# Substitutions in a minibinder against an MPN domain-containing protein

The target is an MPN domain-containing protein from the Bacteroidota/Chlorobiota group.

Target sequence: MLRQPDTHVAYRDALFSGVPLYTTRLVRERTFTFPTRDQVRSPADAAAVLAEYFSDRDREEFVVAFLDTANTLTGLHVASVGGLAASIVEPRQVFKAAVLANAAAVLLAHNHPSGNPEPSREDVAVTRQLVEAGKVMGIPVHDHLILTDHGHTSLAGRGLM

Starting binder: MSDDDEISKEFERLWELAKDDLEKLVELAEKVIKRFRDEGNERAKENFLEVLAYLFDMWDENPEDEEIFEAFIRVMKLQREHMN

Predicted structure:
């Protein structure tokens, strides 16, 4: 098994002429305890739940929260880390993780360590792209939140999705 | 031989028969998810997720192929039905 900083890759030998077939699987890295594990029914509920995760992050991270049919948070997937996290998000990574986690819906979130609550043009563009991919997959994207030390911005609440 | 070894060995055999045949991939997925449901076997759950991931990758590489998408969706529905 090959280990990396960002992902785990499980190798599976292929019976082709020496060319291995590879696949990806979800691996549970850790369990977070959130103060509210109830349904996420508003941008404020979502921000409160995710604030714990982002509280000690000094880099931009793009996170996908998995929701069940009751809108209860069932898991988190870090889709991108670094100064361009929102602009490097791959729709394939988001939805593969969501599918393998059996998500009924997803919530997108990222932080701005700068404290700027405003979505960039890239934030809006990637959000709309993910919303359309979610329609194809039957996994709706409920919102995209931008978290700062001072609060949050909901792209759905601003009509930017 | 342990139960996990037997399950893995059977999965590998069936996988080699199914990997180039969409209907056999769906049938394999159904077999292993039902084993997870009936026996609680974590190896069977992992094997199911391998088939699901494989179908996802096939669809992602061939997004216009309706047969691949249909097979993928059928396996997603099996997950939703059996992995509550």
């Amino acid at each position: 098994m090959l280990r990396q900083p960002d992902t785990h890759v499980a190798y599976r030998d292929a019976l082709f002429s020496g060319v291995p077939l590879y696949t990806t699987r979800l691996v549970r890295e850790r369990t977070f305890t959130f103060p509210t594990r109830d349904q996420v029914r508003s941008p404020a509920d979502a921000a409160a739940v995710l604030a714990e995760y982002f509280s000690d992050r000094d880099r931009e991270e793009f996170v996908v929260a998995f929701l069940d049919t009751a809108n209860t948070l069932t898991g988190l997937h870090v889709a991108s880390v670094g100064g361009l996290a929102a602009s490097i998000v791959e729709p394939r990574q988001v939805f593969k993780a969501a599918v393998l986690a059996n998500a009924a819906a997803v919530l997108l979130a990222h932080n701005h360590p700068s404290g700027n609550p405003e979505p960039s043009r890239e934030d809006v563009a990637v959000t709309r792209q993910l919303v359309e991919a979610g329609k194809v997959m039957g996994i709706p994207v409920h919102d995209h939140l931008i978290l700062t030390d001072h609060g949050h911005t909901s792209l759905a609440g601003r009509g930017l999705m | 031989m342990s139960d996990d070894d037997e399950i893995s060995k059977e999965f590998e055999r069936l996988w080699e028969l199914a990997k180039d045949d969409l209907e056999k991939l769906v049938e394999l997925a159904e077999k292993v998810i039902k084993r997870f449901r009936d026996e609680g076997n974590e190896r069977a759950k992992e094997n199911f997720l391998e088939v699901l991931a494989y179908l996802f990758d096939m669809w992602d590489e061939n997004p216009e192929d309706e047969e691949i998408f249909e097979a993928f969706i059928r396996v997603m529905k099996l997950q939703r039905e059996h992995m509550n």

All structures and effects on binding are computed, not measured.

## Trial 1

Q: Do Tyr54→Arg and Ile73→Arg leave binding intact?

A: Yes, predicted binding improves, and this variant becomes the parent sequence. Neither position contacts the target steadily, before or after. Binder Asn84 gains a hydrogen bond to target Asn102 and binder Phe56 leaves target Met137, but neither shift clearly explains the improvement.

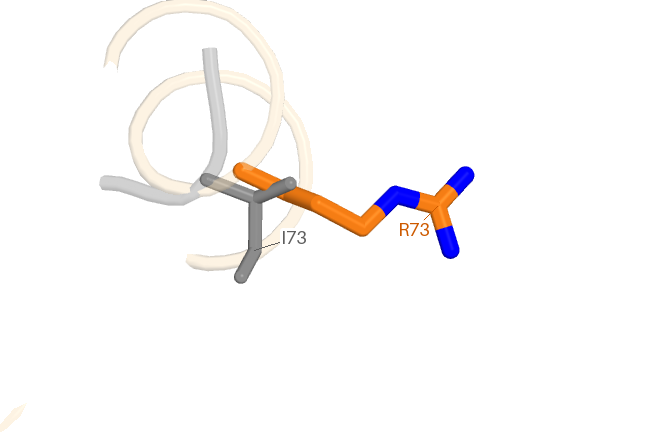
Ile73→Arg, old side chain gray and new orange, with no target residue (otherwise blue) near enough to draw. Here and below, any dashes link polar atoms that lie close in one sampled model; the text goes by what most predictions agree on, which may be fewer bonds.

## Trial 2

Q: Would Ala53→Leu and Asn84→Thr hurt how this binder sticks?

A: Yes, they are predicted to hurt badly. Ala53 rests on target Leu100, whereas leucine meets target Thr24 and Lys96 in a shifted pose. Thr84 loses the hydrogen bond to target Asn102. Either substitution could be responsible.

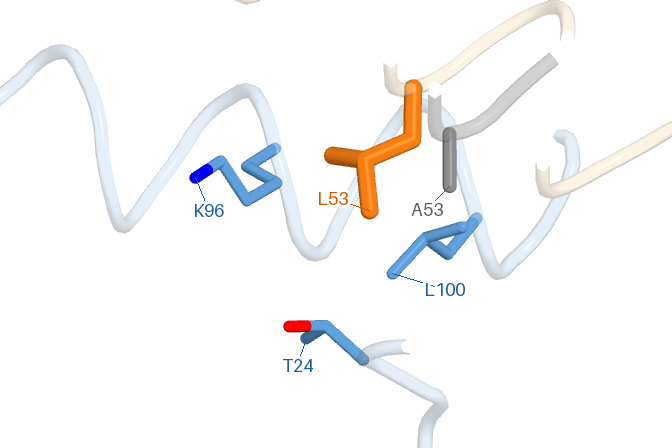
Ala53→Leu with target Thr24, Lys96 and Leu100.

## Trial 3

Q: Would Leu49→Lys with Phe72→Tyr bind better or worse than the parent sequence?

A: Far worse, by prediction, with no reliable bound arrangement. Leu49 grazes target Leu100, and Phe72 lies against target Val99 and Met137. A charge or hydroxyl may suit this nonpolar surface poorly.

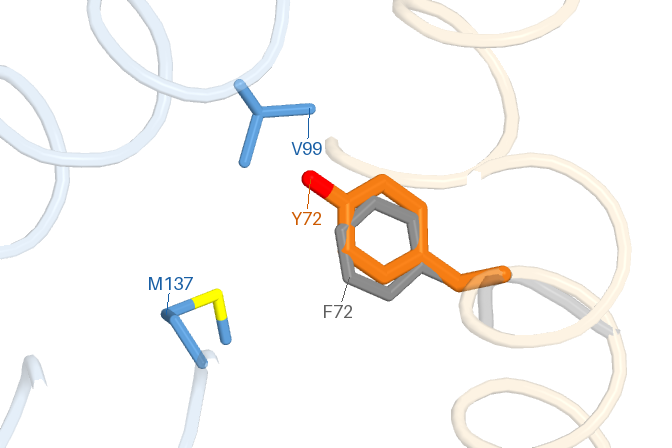
Phe72→Tyr overlaid on the parent pose, with target Val99 and Met137.

## Trial 4

Q: With Asp57→Leu and Asp60→Asn, does the binder hold on as well as before?

A: No, its predicted hold is much weaker, and its placement is uncertain. In the parent sequence, Asp57 forms a salt bridge with target Lys96, and Asp60 with target Arg92. Neutralizing both probably leaves this basic patch poorly matched.

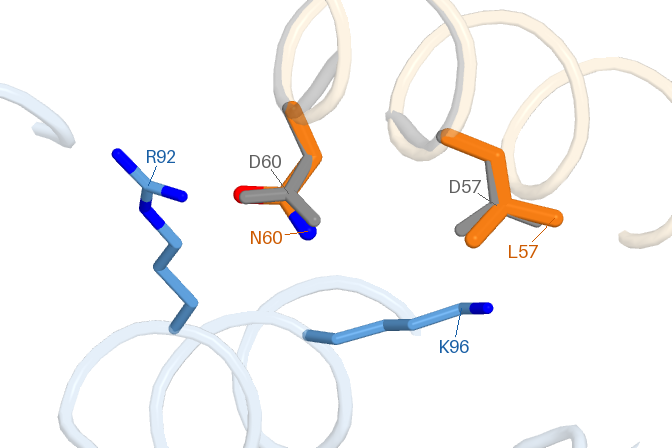
Asp57→Leu and Asp60→Asn overlaid on the parent pose, with target Arg92 and Lys96.

## Trial 5

Q: Would Glu46→Gln with Met76→Val mature affinity?

A: No, predicted affinity erodes. Gln46 adds a hydrogen bond to target Arg25, but Val76 only brushes target Val99, where methionine fits closely. Valine may be too short here.

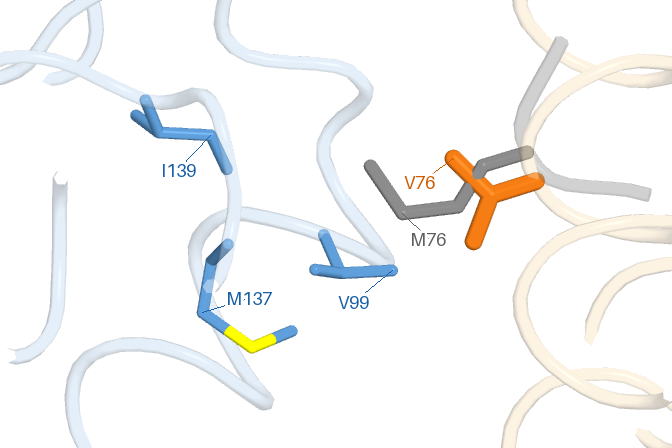
Met76→Val with target Val99, Met137 and Ile139.

## Trial 6

Q: Given Phe56→Leu and Arg80→Tyr, would the binder hold more firmly?

A: No, far less firmly in the model, which finds no dependable pose. Phe56 nestles against target Arg92, Phe95 and Lys96, while Arg80 hydrogen-bonds to the backbone of target Ala103. Replacing either could remove an anchor.

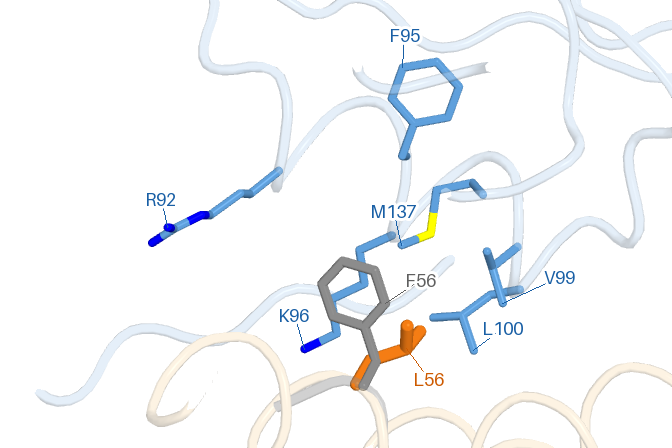
Phe56→Leu overlaid on the parent pose, with target Arg92, Phe95, Lys96 and neighbors.

## Trial 7

Q: Do Trp59→Phe and Asp60→Trp leave binding intact?

A: Yes, predicted binding improves, and both enter the parent sequence. Phe59 keeps the contact with target Met137. Trp60 gives up the salt bridge to target Arg92 but lies across target Pro91, Arg92 and Met137, so its broad ring plausibly repays the lost charge.

Nearby, binder Phe56 regains target Val99 and Met137, and binder Asp57 now pairs with target Arg92. The credit cannot be divided between the substitutions.

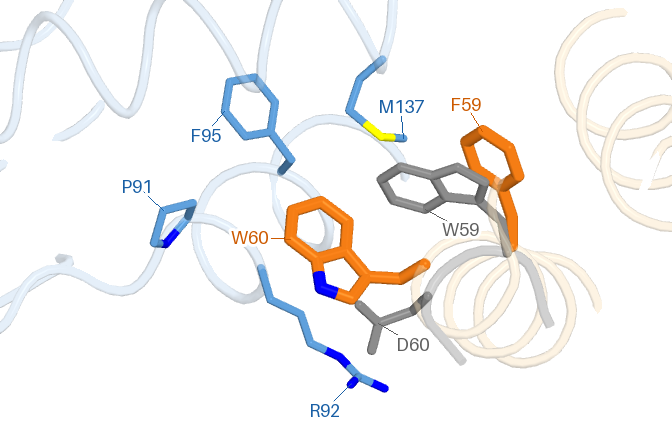
Asp60→Trp and Trp59→Phe with target Pro91, Arg92, Phe95 and Met137.

## Trial 8

Q: Would Asp57→Trp and Arg80→Leu hurt binding?

A: Yes, the predicted harm is large, and no convincing pose emerges. Tryptophan cannot reproduce Asp57's salt bridges to target Arg92 and Lys96, nor can leucine's side chain hydrogen-bond to the backbone of target Ala103. Both losses may matter.

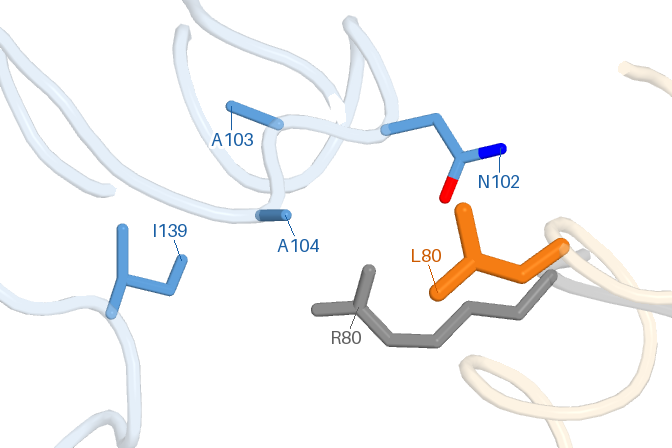
Arg80→Leu overlaid on the parent pose, with target Asn102, Ala103, Ala104 and Ile139.

## Trial 9

Q: Would Glu61→Asp with Met76→Gln bind better or worse?

A: Better, by prediction, making this the parent sequence. Asp61 preserves the salt bridge to target Arg92. Gln76 trades packing against target Val99 for a hydrogen bond to the backbone of target Met137.

Binder Arg73 and Arg80 gain bonds to the target backbone at Val136 and Gly138, respectively, although binder Gln79 loses its bond to target Leu100. This row of hydrogen bonds may secure the binder's fourth helix.

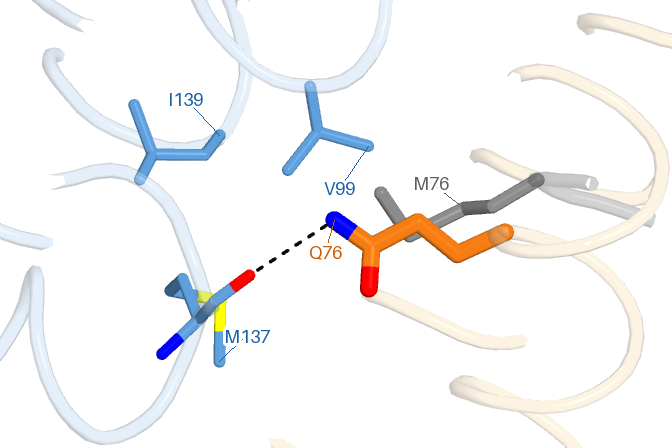
Met76→Gln with target Val99, Met137 and Ile139.

## Trial 10

Q: With Ala53→Glu and Arg74→Glu, does the binder hold on as well as before?

A: Yes, about as well in the model, and the parent sequence stays. Glu53 keeps contact with target Leu100 and adds a salt bridge to target Lys96. Position 74 makes no lasting contact either way. The cost of stripping water from the charges may offset the new bridge.

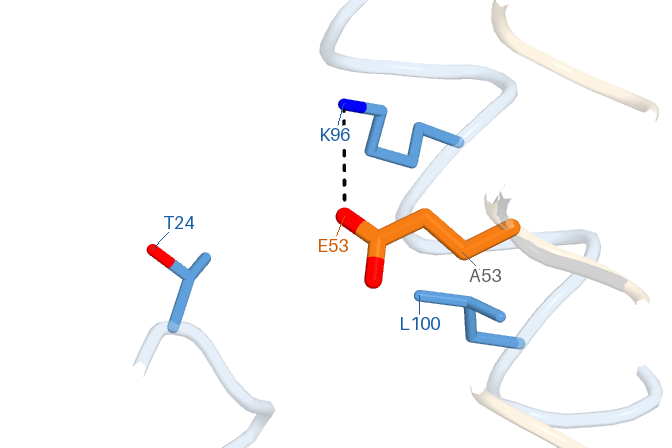
Ala53→Glu, the old binder overlaid on the new pose, with target Thr24, Lys96 and Leu100.

## Trial 11

Q: Would Phe56→Val with Asp61→Gly mature affinity?

A: No, predicted affinity falls sharply. Val56 retains target Lys96, Val99 and Met137 but misses Arg92 and Phe95, and glycine drops the salt bridge to target Arg92. Binder Asp57, Trp60 and Arg73 also lose contacts, suggesting a wider loosening.

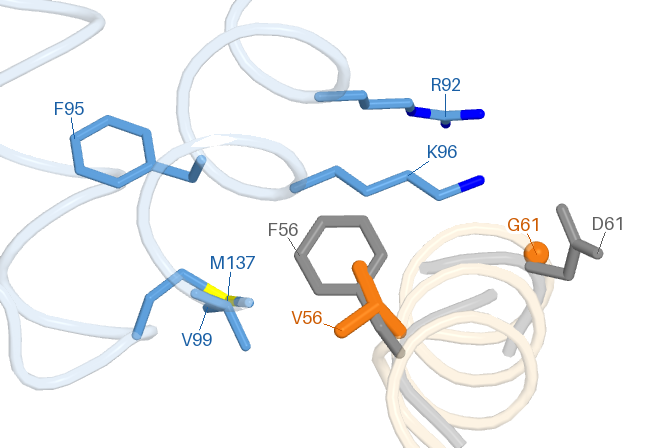
Phe56→Val and Asp61→Gly with target Arg92, Phe95, Lys96, Val99 and Met137.

## Trial 12

Q: Given Asp61→Tyr and Met83→Leu, would the binder hold more firmly?

A: No, its predicted grip is far weaker. Tyr61 replaces the salt bridge to target Arg92 with a hydrogen bond and packing, while Leu83 loses a faint contact with target Asn102. The pose moves and binder Arg73 and Gln76 lose their bonds to the target backbone, which may explain the drop.

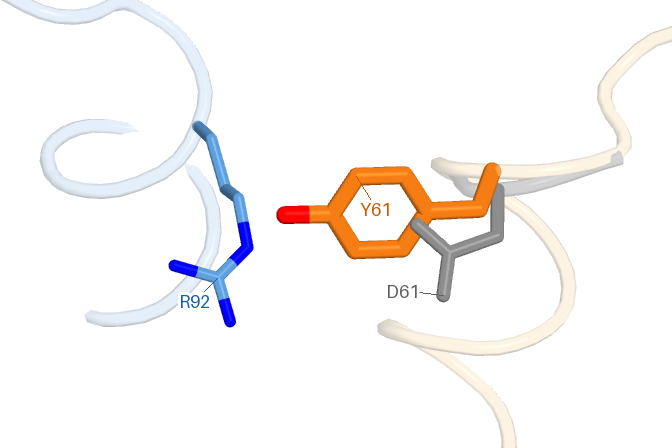
Asp61→Tyr, the old binder overlaid on the new pose, with target Arg92.

## Trial 13

Q: Do Trp60→Leu and Arg80→Met leave binding intact?

A: No, they greatly impair predicted binding. Leu60 keeps target Arg92 but seems too small to reach Pro91 and Met137. Met80 forfeits the hydrogen bond to the backbone of target Gly138 and only skims target Asn102.

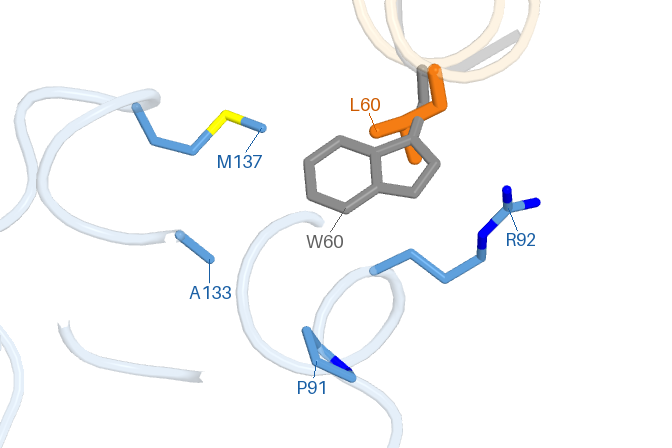
Trp60→Leu with target Pro91, Arg92, Ala133 and Met137.

## Trial 14

Q: Would Phe56→Ile and Arg80→Ser hurt how the binder sticks?

A: Yes, they are predicted to hurt. Ile56 touches target Lys96, Val99 and Leu100 but loses Arg92, Phe95 and Met137. Ser80 loses the bond to target Gly138. Both replacements probably lack reach.

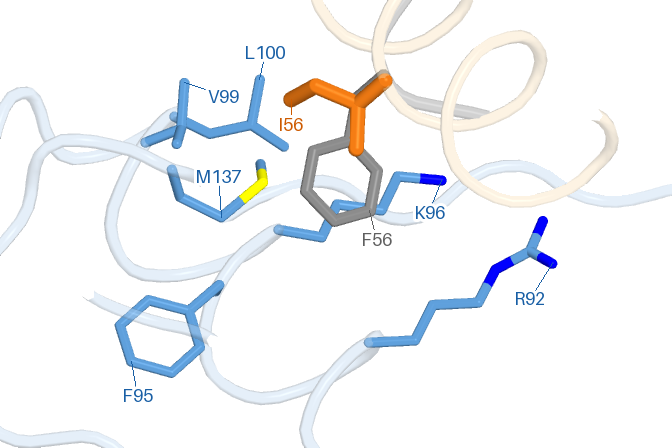
Phe56→Ile with target Arg92, Phe95, Lys96, Val99, Leu100 and Met137.

## Trial 15

Q: Would Phe56→Lys with Phe59→Trp bind better or worse?

A: Far worse, by prediction, with no trustworthy placement. Phe59 rests on target Val136 and Met137, and earlier parents tolerate tryptophan there. The likelier cause is Lys56, which would put a positive charge beside target Arg92 and Lys96.

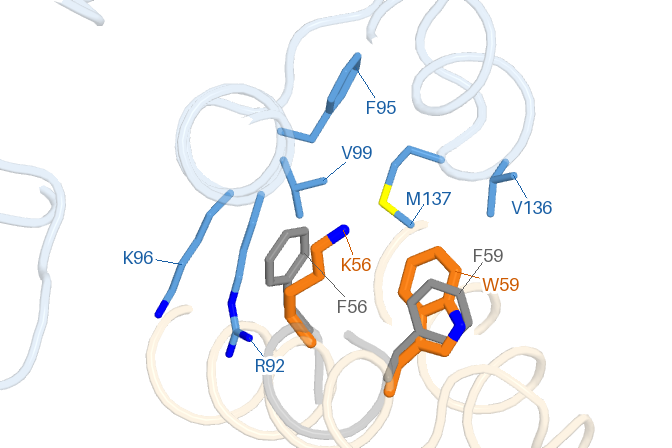
Phe56→Lys and Phe59→Trp overlaid on the parent pose, with target Arg92, Lys96, Val136, Met137 and neighbors.

## Trial 16

Q: With Glu50→Val and Phe56→Ala, does the binder hold on as well as before?

A: No, modelled binding is much weaker. Position 50 gains only a glancing touch on target Thr23. Ala56 keeps none of the ring's contacts, and binder Leu52 and Ala53 lose target Leu100, suggesting a hollowed-out interface.

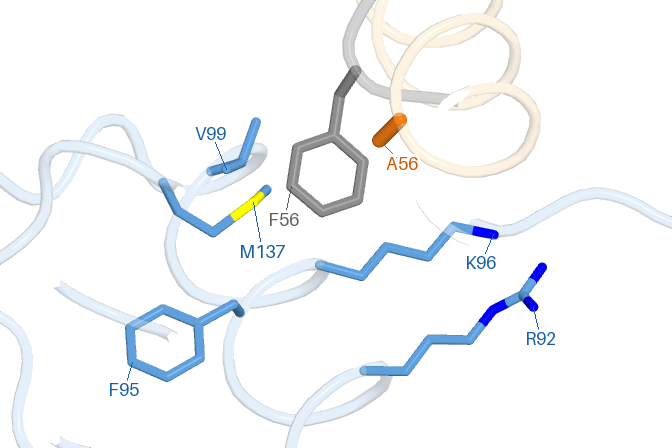
Phe56→Ala with target Arg92, Phe95, Lys96, Val99 and Met137.

## What the predictions favor

The best design comes from trial 9 and is predicted to bind far better than the start. It carries Tyr54→Arg, Trp59→Phe, Asp60→Trp, Glu61→Asp, Ile73→Arg and Met76→Gln.

Final binder: MSDDDEISKEFERLWELAKDDLEKLVELAEKVIKRFRDEGNERAKENFLEVLARLFDMFWDNPEDEEIFEAFRRVQKLQREHMN

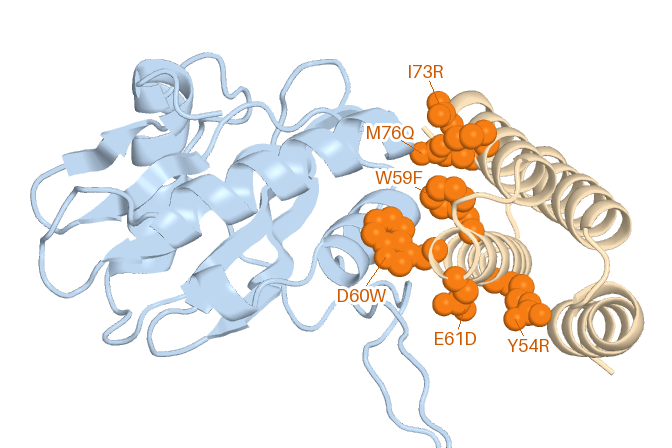
The final complex, target pale blue and binder pale orange, with substituted side chains as orange spheres.

Because substitutions come in pairs, preferences at single positions are inferences. The predictions favor an aromatic center: binder Phe56 against target Arg92, Phe95, Lys96, Val99 and Met137, with binder Trp60 extending to target Pro91. Around it, nonpolar binder residues 49, 52, 53, 59, 69 and 72 cover target Val99, Leu100, Val136 and Met137.

They also favor acidic side chains at binder positions 57 and 61, facing the target's Arg92 and Lys96 patch. Long polar side chains at binder positions 73, 76, 79 and 80 supply hydrogen bonds to the target backbone.

The changes to avoid in the binder are shrinking or charging Phe56, shrinking Trp60, neutralizing Asp57 or Asp61, replacing Arg80, and making Leu49 and Phe72 more polar together.